Scientist: The target is a glycosyltransferase subfamily 4-like N-terminal domain-containing protein from a Candidatus Bathyarchaeota archaeon: MDHEVDMNRVLIVSERWWSDGTGGVLASHLIARLLRDAGFRLTVVHGTREPEKLSGVRYVYSSLLSVRDKHRLWLNCSLLARKHWFRKLIESSDVVYIPRYCYPLIPVAKRLGKRVRLVLR

The starting binder is an antibody Fv: VH: QVQLVQSGPEVKKPGASVKVSCKASGYTFTDYDMSWVRQAPGQGLEWLGWIFFDSGATNYAQKFQGRVTMTTDTSTSTASMELRSLRSDDTAVYYCARDKEVYTSGGDIIYNDIFDPWGQGTLVTVSS VL: DIQMTQSPVSLSASVGDRVTITCRASQSVGNELNWYQQKPGRAPKLLIYYASYLNTGGPSRFSGRGSETEFSLTISSLQPEDFATYYCQQVDESPLTFGQGTKLEIK

Predicted starting complex, target first:
Amino acid sequence: MDHEVDMNRVLIVSERWWSDGTGGVLASHLIARLLRDAGFRLTVVHGTREPEKLSGVRYVYSSLLSVRDKHRLWLNCSLLARKHWFRKLIESSDVVYIPRYCYPLIPVAKRLGKRVRLVLR
Amino acid sequence: QVQLVQSGPEVKKPGASVKVSCKASGYTFTDYDMSWVRQAPGQGLEWLGWIFFDSGATNYAQKFQGRVTMTTDTSTSTASMELRSLRSDDTAVYYCARDKEVYTSGGDIIYNDIFDPWGQGTLVTVSS
Amino acid sequence: DIQMTQSPVSLSASVGDRVTITCRASQSVGNELNWYQQKPGRAPKLLIYYASYLNTGGPSRFSGRGSETEFSLTISSLQPEDFATYYCQQVDESPLTFGQGTKLEIK
């Protein structure tokens, strides 16, 4: 078997996740669909209570991301960065994609993701 | 039905290394992490680290960084933990434990790092 | 590292008693705290996850409470099979530290 597929793990971190949202949310959803269809294994960490899910994609809800205020979101990103389960996801990912406002996680992903080369906005 | 079966007891001298194995059955081995925990005689529990079986990614407790190596063999559904430069205070029962997740009704994972089940334990005795 | 301190370290109780064991974290861990039961010579067994959720198939006499730094495990009416050592574990940040244990003995 082709084990190079096991190096195609993409972690997406986006506080909002549904297809009908603003342009930024819509673009993220379309990119996730393209990545899934290209064979990447996707995990989406998000803060949306009723997300619009793509089949074949793993979803992880975090209440830390379920906030409207960007200042609180950024503080909560610092807390999320300390969670063992979240660090575990970064460490096991090849790519971390941050399409929206979870900016404090960009330097964290770079520091923790020894196998992860790319952080997207 | 999920089972973790560990290798048998080991007796080692200080300075040696030990490798403990943990064979999984009853679930999809590559879907879950494996953590390792030890318990010195009459003492409490101490977490050593975890390995994600699919990618081989590891996270070791800093106390063991440099002395521990965790590996997997997906063809045999076996996780292994090697502890090097053994000391007498490394005498303990070593456990493997599967990382269990809990999902929302909508299928999101909301709780992680729930160790269930545990292997039966492997006694490692380090004596001079 | 987050230190987890359990109290009491040991207690004796009778079948039918209500027992409460506490666990304190050196810093907030939110609700990310699990409880395990261990009988002599056996591996630990998951009892409560994330402060308050009873593991599937666990006896309803066990309940967990607390958040942040203060947590408790309560057994509403002790049964003979409940005499064991109980451990709390925080899973908020690495290393995933355990309390020192509380040994529950028959009086």

With HC and LC marking its heavy and light chains, each numbered sequentially, where does it sit?

Colleague: Across a positively charged face of the target. HC CDR-H3 runs along the strand carrying R58 to Y61, CDR-H2 reaches R9, R41 and S92, and both chains meet the stretch from R82 to K88. All structures and binding effects here are computed, not measured.

Scientist: What happens with HC G106K + HC D108N + LC Y50M?

Colleague: In CDR-H3, HC G106 makes a backbone hydrogen bond to target K53, while HC D108 forms a salt bridge with K53, hydrogen-bonds to H46 and rests against Y59 and Y61. LC Y50 has no stable contact. The variant is predicted to bind worse, and cannot be placed reliably on the target. Adding a lysine and removing an acid beside K53 may be unfavorable, but the swaps are not separated.

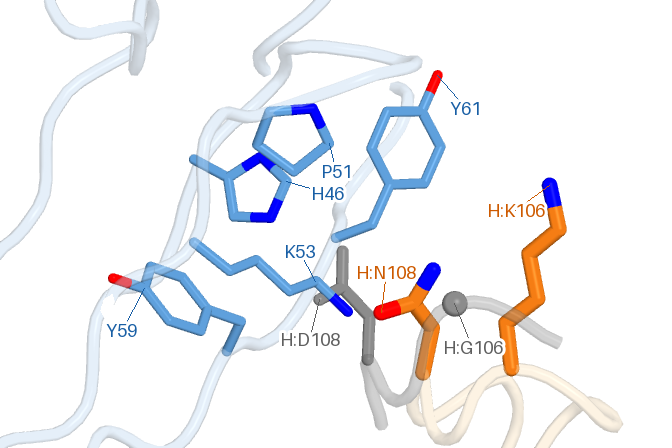
HC D108N and HC G106K near target H46, K53, Y59 and Y61, with old side chains gray, new ones orange and target residues blue. These views use one predicted model apiece and draw its polar contacts as dashes; the text follows the consensus of the predictions, so the two can differ.

Scientist: And HC D33Q + HC D54Y + HC N112G?

Colleague: HC D33 pairs with target K88, HC D54 with R9 and R41, and HC N112 leans on W85. The combination is predicted to be deleterious, leaving the binding mode uncertain. Lost charge pairing is plausible, though glycine could also loosen CDR-H3.

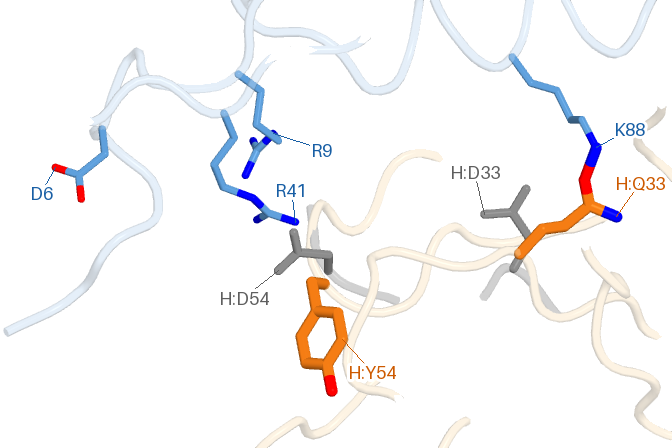
HC D54Y and HC D33Q with target R9, R41 and K88.

Scientist: How about HC N59D + LC D92E?

Colleague: HC N59 grazes target E91. LC D92 has a salt bridge to K83 and a backbone hydrogen bond with H84. Predicted binding is worse, again without a dependable pose. The new aspartate might repel E91, or the longer glutamate might fit K83 poorly.

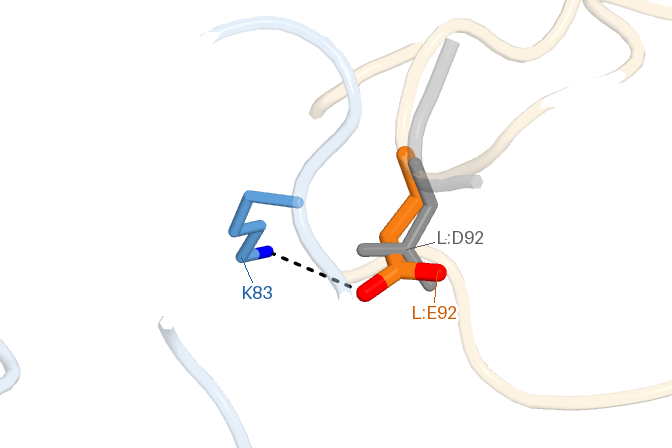
LC D92E beside target K83.

Scientist: What does HC D108N do alone?

Colleague: It replaces the acid touching target H46, K53, Y59 and Y61 with an amide of similar shape. This is predicted to be deleterious, and no convincing pose emerges. The starting design may depend on the K53 salt bridge, which asparagine cannot form.

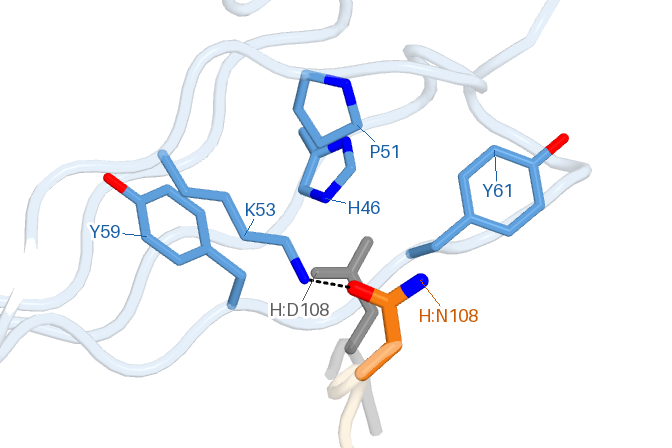
HC D108N among target H46, K53, Y59 and Y61.

Scientist: What about HC F52L + HC Y111P?

Colleague: HC F52, in CDR-H2, lies against target R9 and S92, while HC Y111, in CDR-H3, makes no lasting contact. This variant is predicted to bind far better and becomes the current lead. The leucine keeps R9, and the proline settles against V60 and W85, although HC N112 leaves W85 and HC I109 loses its backbone bond to Y61. Proline may stiffen the loop while covering a hydrophobic patch, but neither swap can take sole credit.

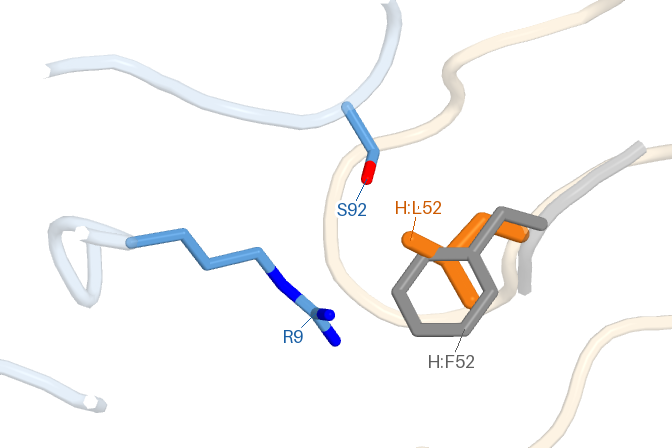
HC F52L with target R9 and S92.

Scientist: Building on that lead, what does HC I109Y give?

Colleague: HC I109 lies over target R58 and V60, its backbone bonded to Y59. The swap is predicted to be deleterious. Tyrosine keeps those contacts and adds T43, but elsewhere contacts rearrange, with HC W47 leaving H84 and HC D54 leaving R41. Isoleucine's branched shape may suit this strand pairing better.

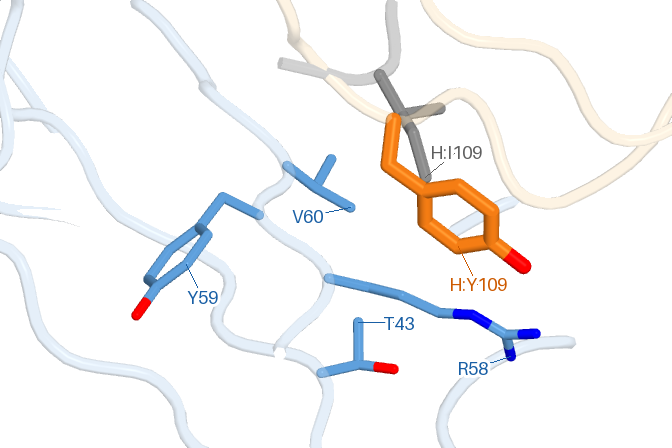
HC I109Y with target T43, R58, Y59 and V60.

Scientist: And HC D99W?

Colleague: HC D99, at the base of CDR-H3, forms a salt bridge with target K88. The variant is predicted to bind worse than the current lead. Tryptophan touches K88, but the antibody shifts, losing its salt bridges to R41 and the HC D108 bond to H46. The large ring probably fits poorly here.

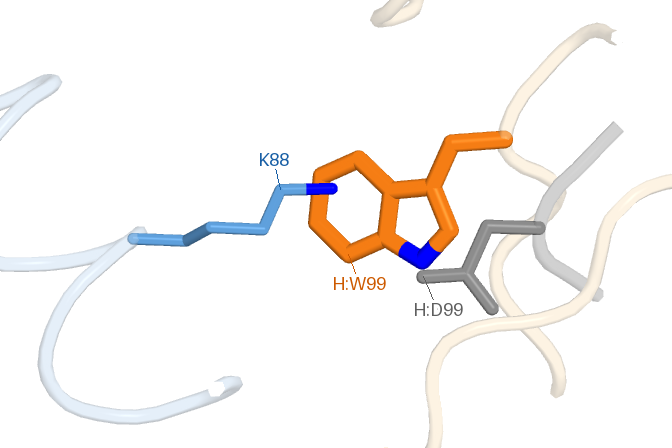
HC D99W next to target K88.

Scientist: What comes of HC N112F + LC S94N + LC L96R?

Colleague: HC N112 now only brushes target W85. In CDR-L3, LC S94 skims H84 and LC L96 sits against it. Together the swaps are predicted to be strongly deleterious, with no trustworthy pose. All add bulk around H84 and W85, and arginine brings positive charge toward a basic helix, so crowding or repulsion could be responsible.

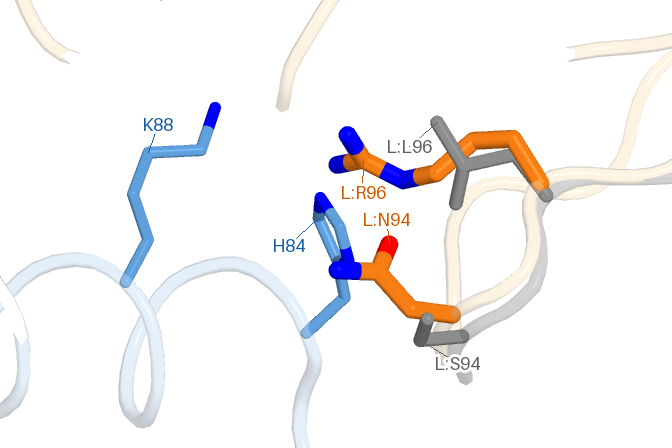
LC L96R and LC S94N near target H84 and K88, with the variant overlaid on the earlier design's pose.

Scientist: How does HC L52E fare?

Colleague: HC L52 rests on target R9. The swap is predicted to be neutral, so leucine stays. Glutamate forms a salt bridge with R9, and HC N59 gains contact with E91. The cost of stripping water from the charges may cancel the benefit of pairing them.

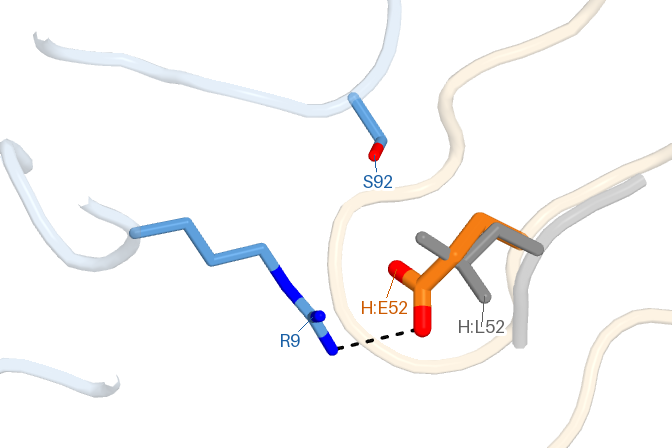
HC L52E with target R9 and S92.

Scientist: And LC S94T?

Colleague: It adds a methyl group to the serine at the edge of target H84. Binding is predicted to be far worse. Threonine makes fuller contact with H84, as does HC W50, but HC W47 loses H84 and HC D54 loses R41. Extra bulk seems to disturb how the histidine sits between the chains.

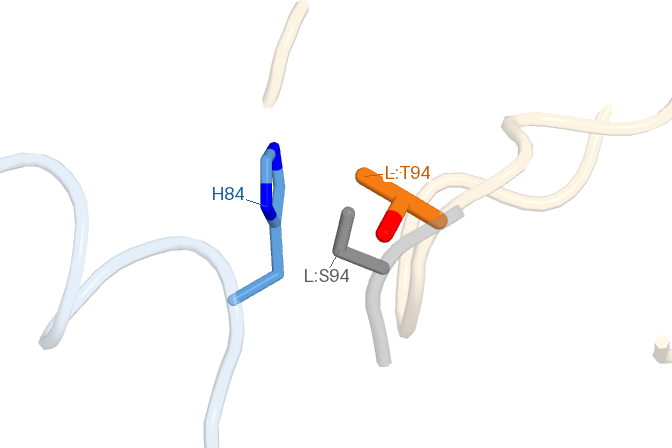
LC S94T beside target H84.

Scientist: What about HC Y32H?

Colleague: HC Y32, in CDR-H1, has no consistent contact with the target. The swap is predicted to be beneficial and joins the current lead. Histidine makes no steady contact either, so the contacts do not explain the gain.

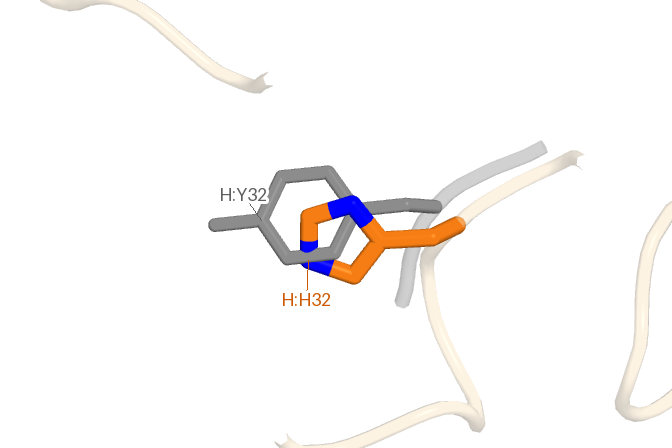
HC Y32H, with no target residue close enough to draw.

Scientist: What happens with HC S55N + HC D99N + HC D108N?

Colleague: HC S55 is at the fringe of target R115, and HC D99 pairs with K88. HC D108 still meets H46, K53, Y59 and Y61, including the Y61 backbone. The variant is predicted to bind better and takes over as the current lead. HC N55 hydrogen-bonds to the S92 backbone, lies against R115 and bonds to it through its own backbone. HC N99 hardly reaches K88, while HC N108 keeps H46 and both tyrosines but gives up K53 and the Y61 backbone bond. The new CDR-H2 contacts may outweigh the lost salt bridges. Since HC D108N alone was predicted to hurt the starting design, its effect may depend on the surrounding sequence.

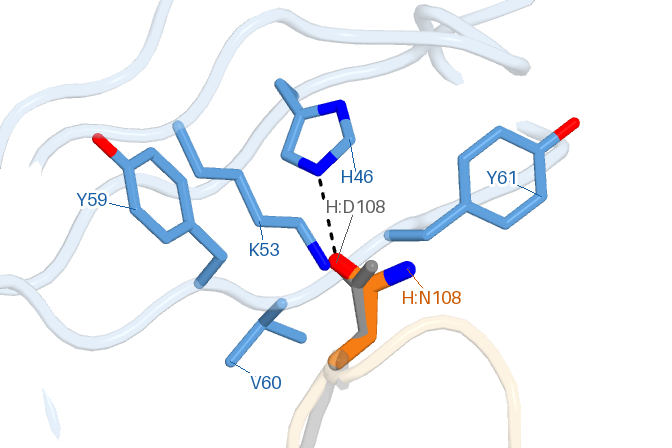
HC D108N with target H46, K53, Y59, V60 and Y61.

Scientist: And HC M34I + HC G106Y + HC I109L?

Colleague: HC M34 has no regular target contact, HC G106 bonds to K53 through its backbone, and HC I109 meets R58 and the Y59 backbone. The set is predicted to be deleterious. The CDR-H3 positions keep those contacts and leucine adds V60, but HC N108 slips off Y59 and HC N55 no longer rests on R115. CDR-H3 may be subtly reshaped, though no single swap can be blamed.

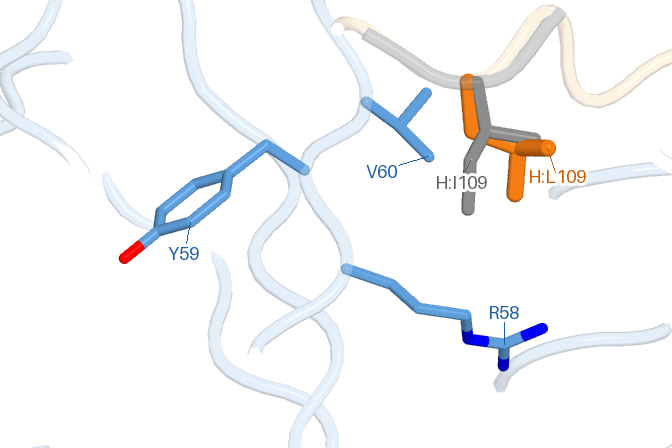
HC I109L with target R58, Y59 and V60.

Scientist: What does LC V91I do?

Colleague: LC V91, in CDR-L3, makes only glancing contact with target H84. The variant is predicted to bind far worse. Isoleucine's contact is just as marginal, so the contacts offer no explanation.

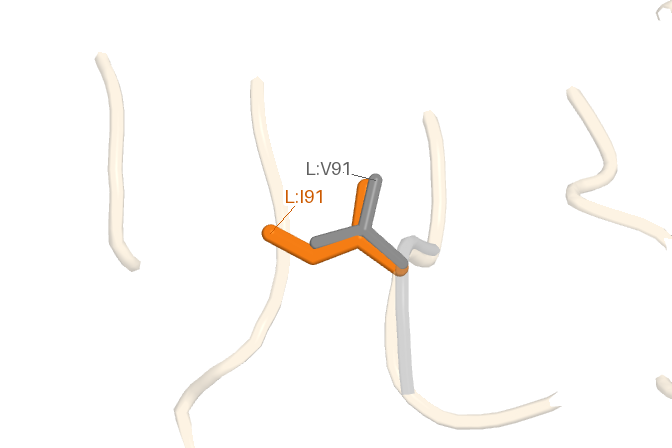
LC V91I, with no target residue near enough to show.

Scientist: Which design is best overall?

Colleague: The one carrying HC Y32H + F52L + S55N + D99N + D108N + Y111P, with LC unchanged. It is predicted to bind far better than the start, with a confidently modelled interface.

Its sequence is: VH: QVQLVQSGPEVKKPGASVKVSCKASGYTFTDHDMSWVRQAPGQGLEWLGWILFDNGATNYAQKFQGRVTMTTDTSTSTASMELRSLRSDDTAVYYCARNKEVYTSGGNIIPNDIFDPWGQGTLVTVSS VL: DIQMTQSPVSLSASVGDRVTITCRASQSVGNELNWYQQKPGRAPKLLIYYASYLNTGGPSRFSGRGSETEFSLTISSLQPEDFATYYCQQVDESPLTFGQGTKLEIK

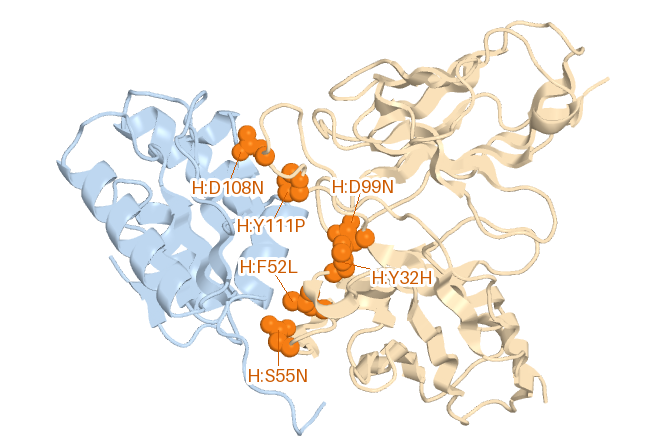
The final complex, with the target pale blue, the binder pale orange and side chains that differ from the start as orange spheres.

Scientist: So what does this target want from a binder?

Colleague: The predictions favor acids facing its basic residues: HC D31 at R41, HC D54 at R9, HC E101 at R58, HC D33 and D113 at K88, LC E32 and D92 at K83, and LC E93 at R82. Not every charge needs pairing, since leucine and glutamate do about equally well at HC 52, and the best design has asparagines at HC 99 and 108.

They also favor isoleucine at HC 109 along the target strand and, as parts of combinations, proline at HC 111 against V60 and W85 and asparagine at HC 55 by S92 and R115. Histidine is preferred to tyrosine at HC 32, for unclear reasons. Target H84 is best left against the hydrophobic HC W47 and LC L96. The predictions argue against tryptophan at HC 99, tyrosine at HC 109 and, most strongly, even slightly larger side chains at LC 91 and 94.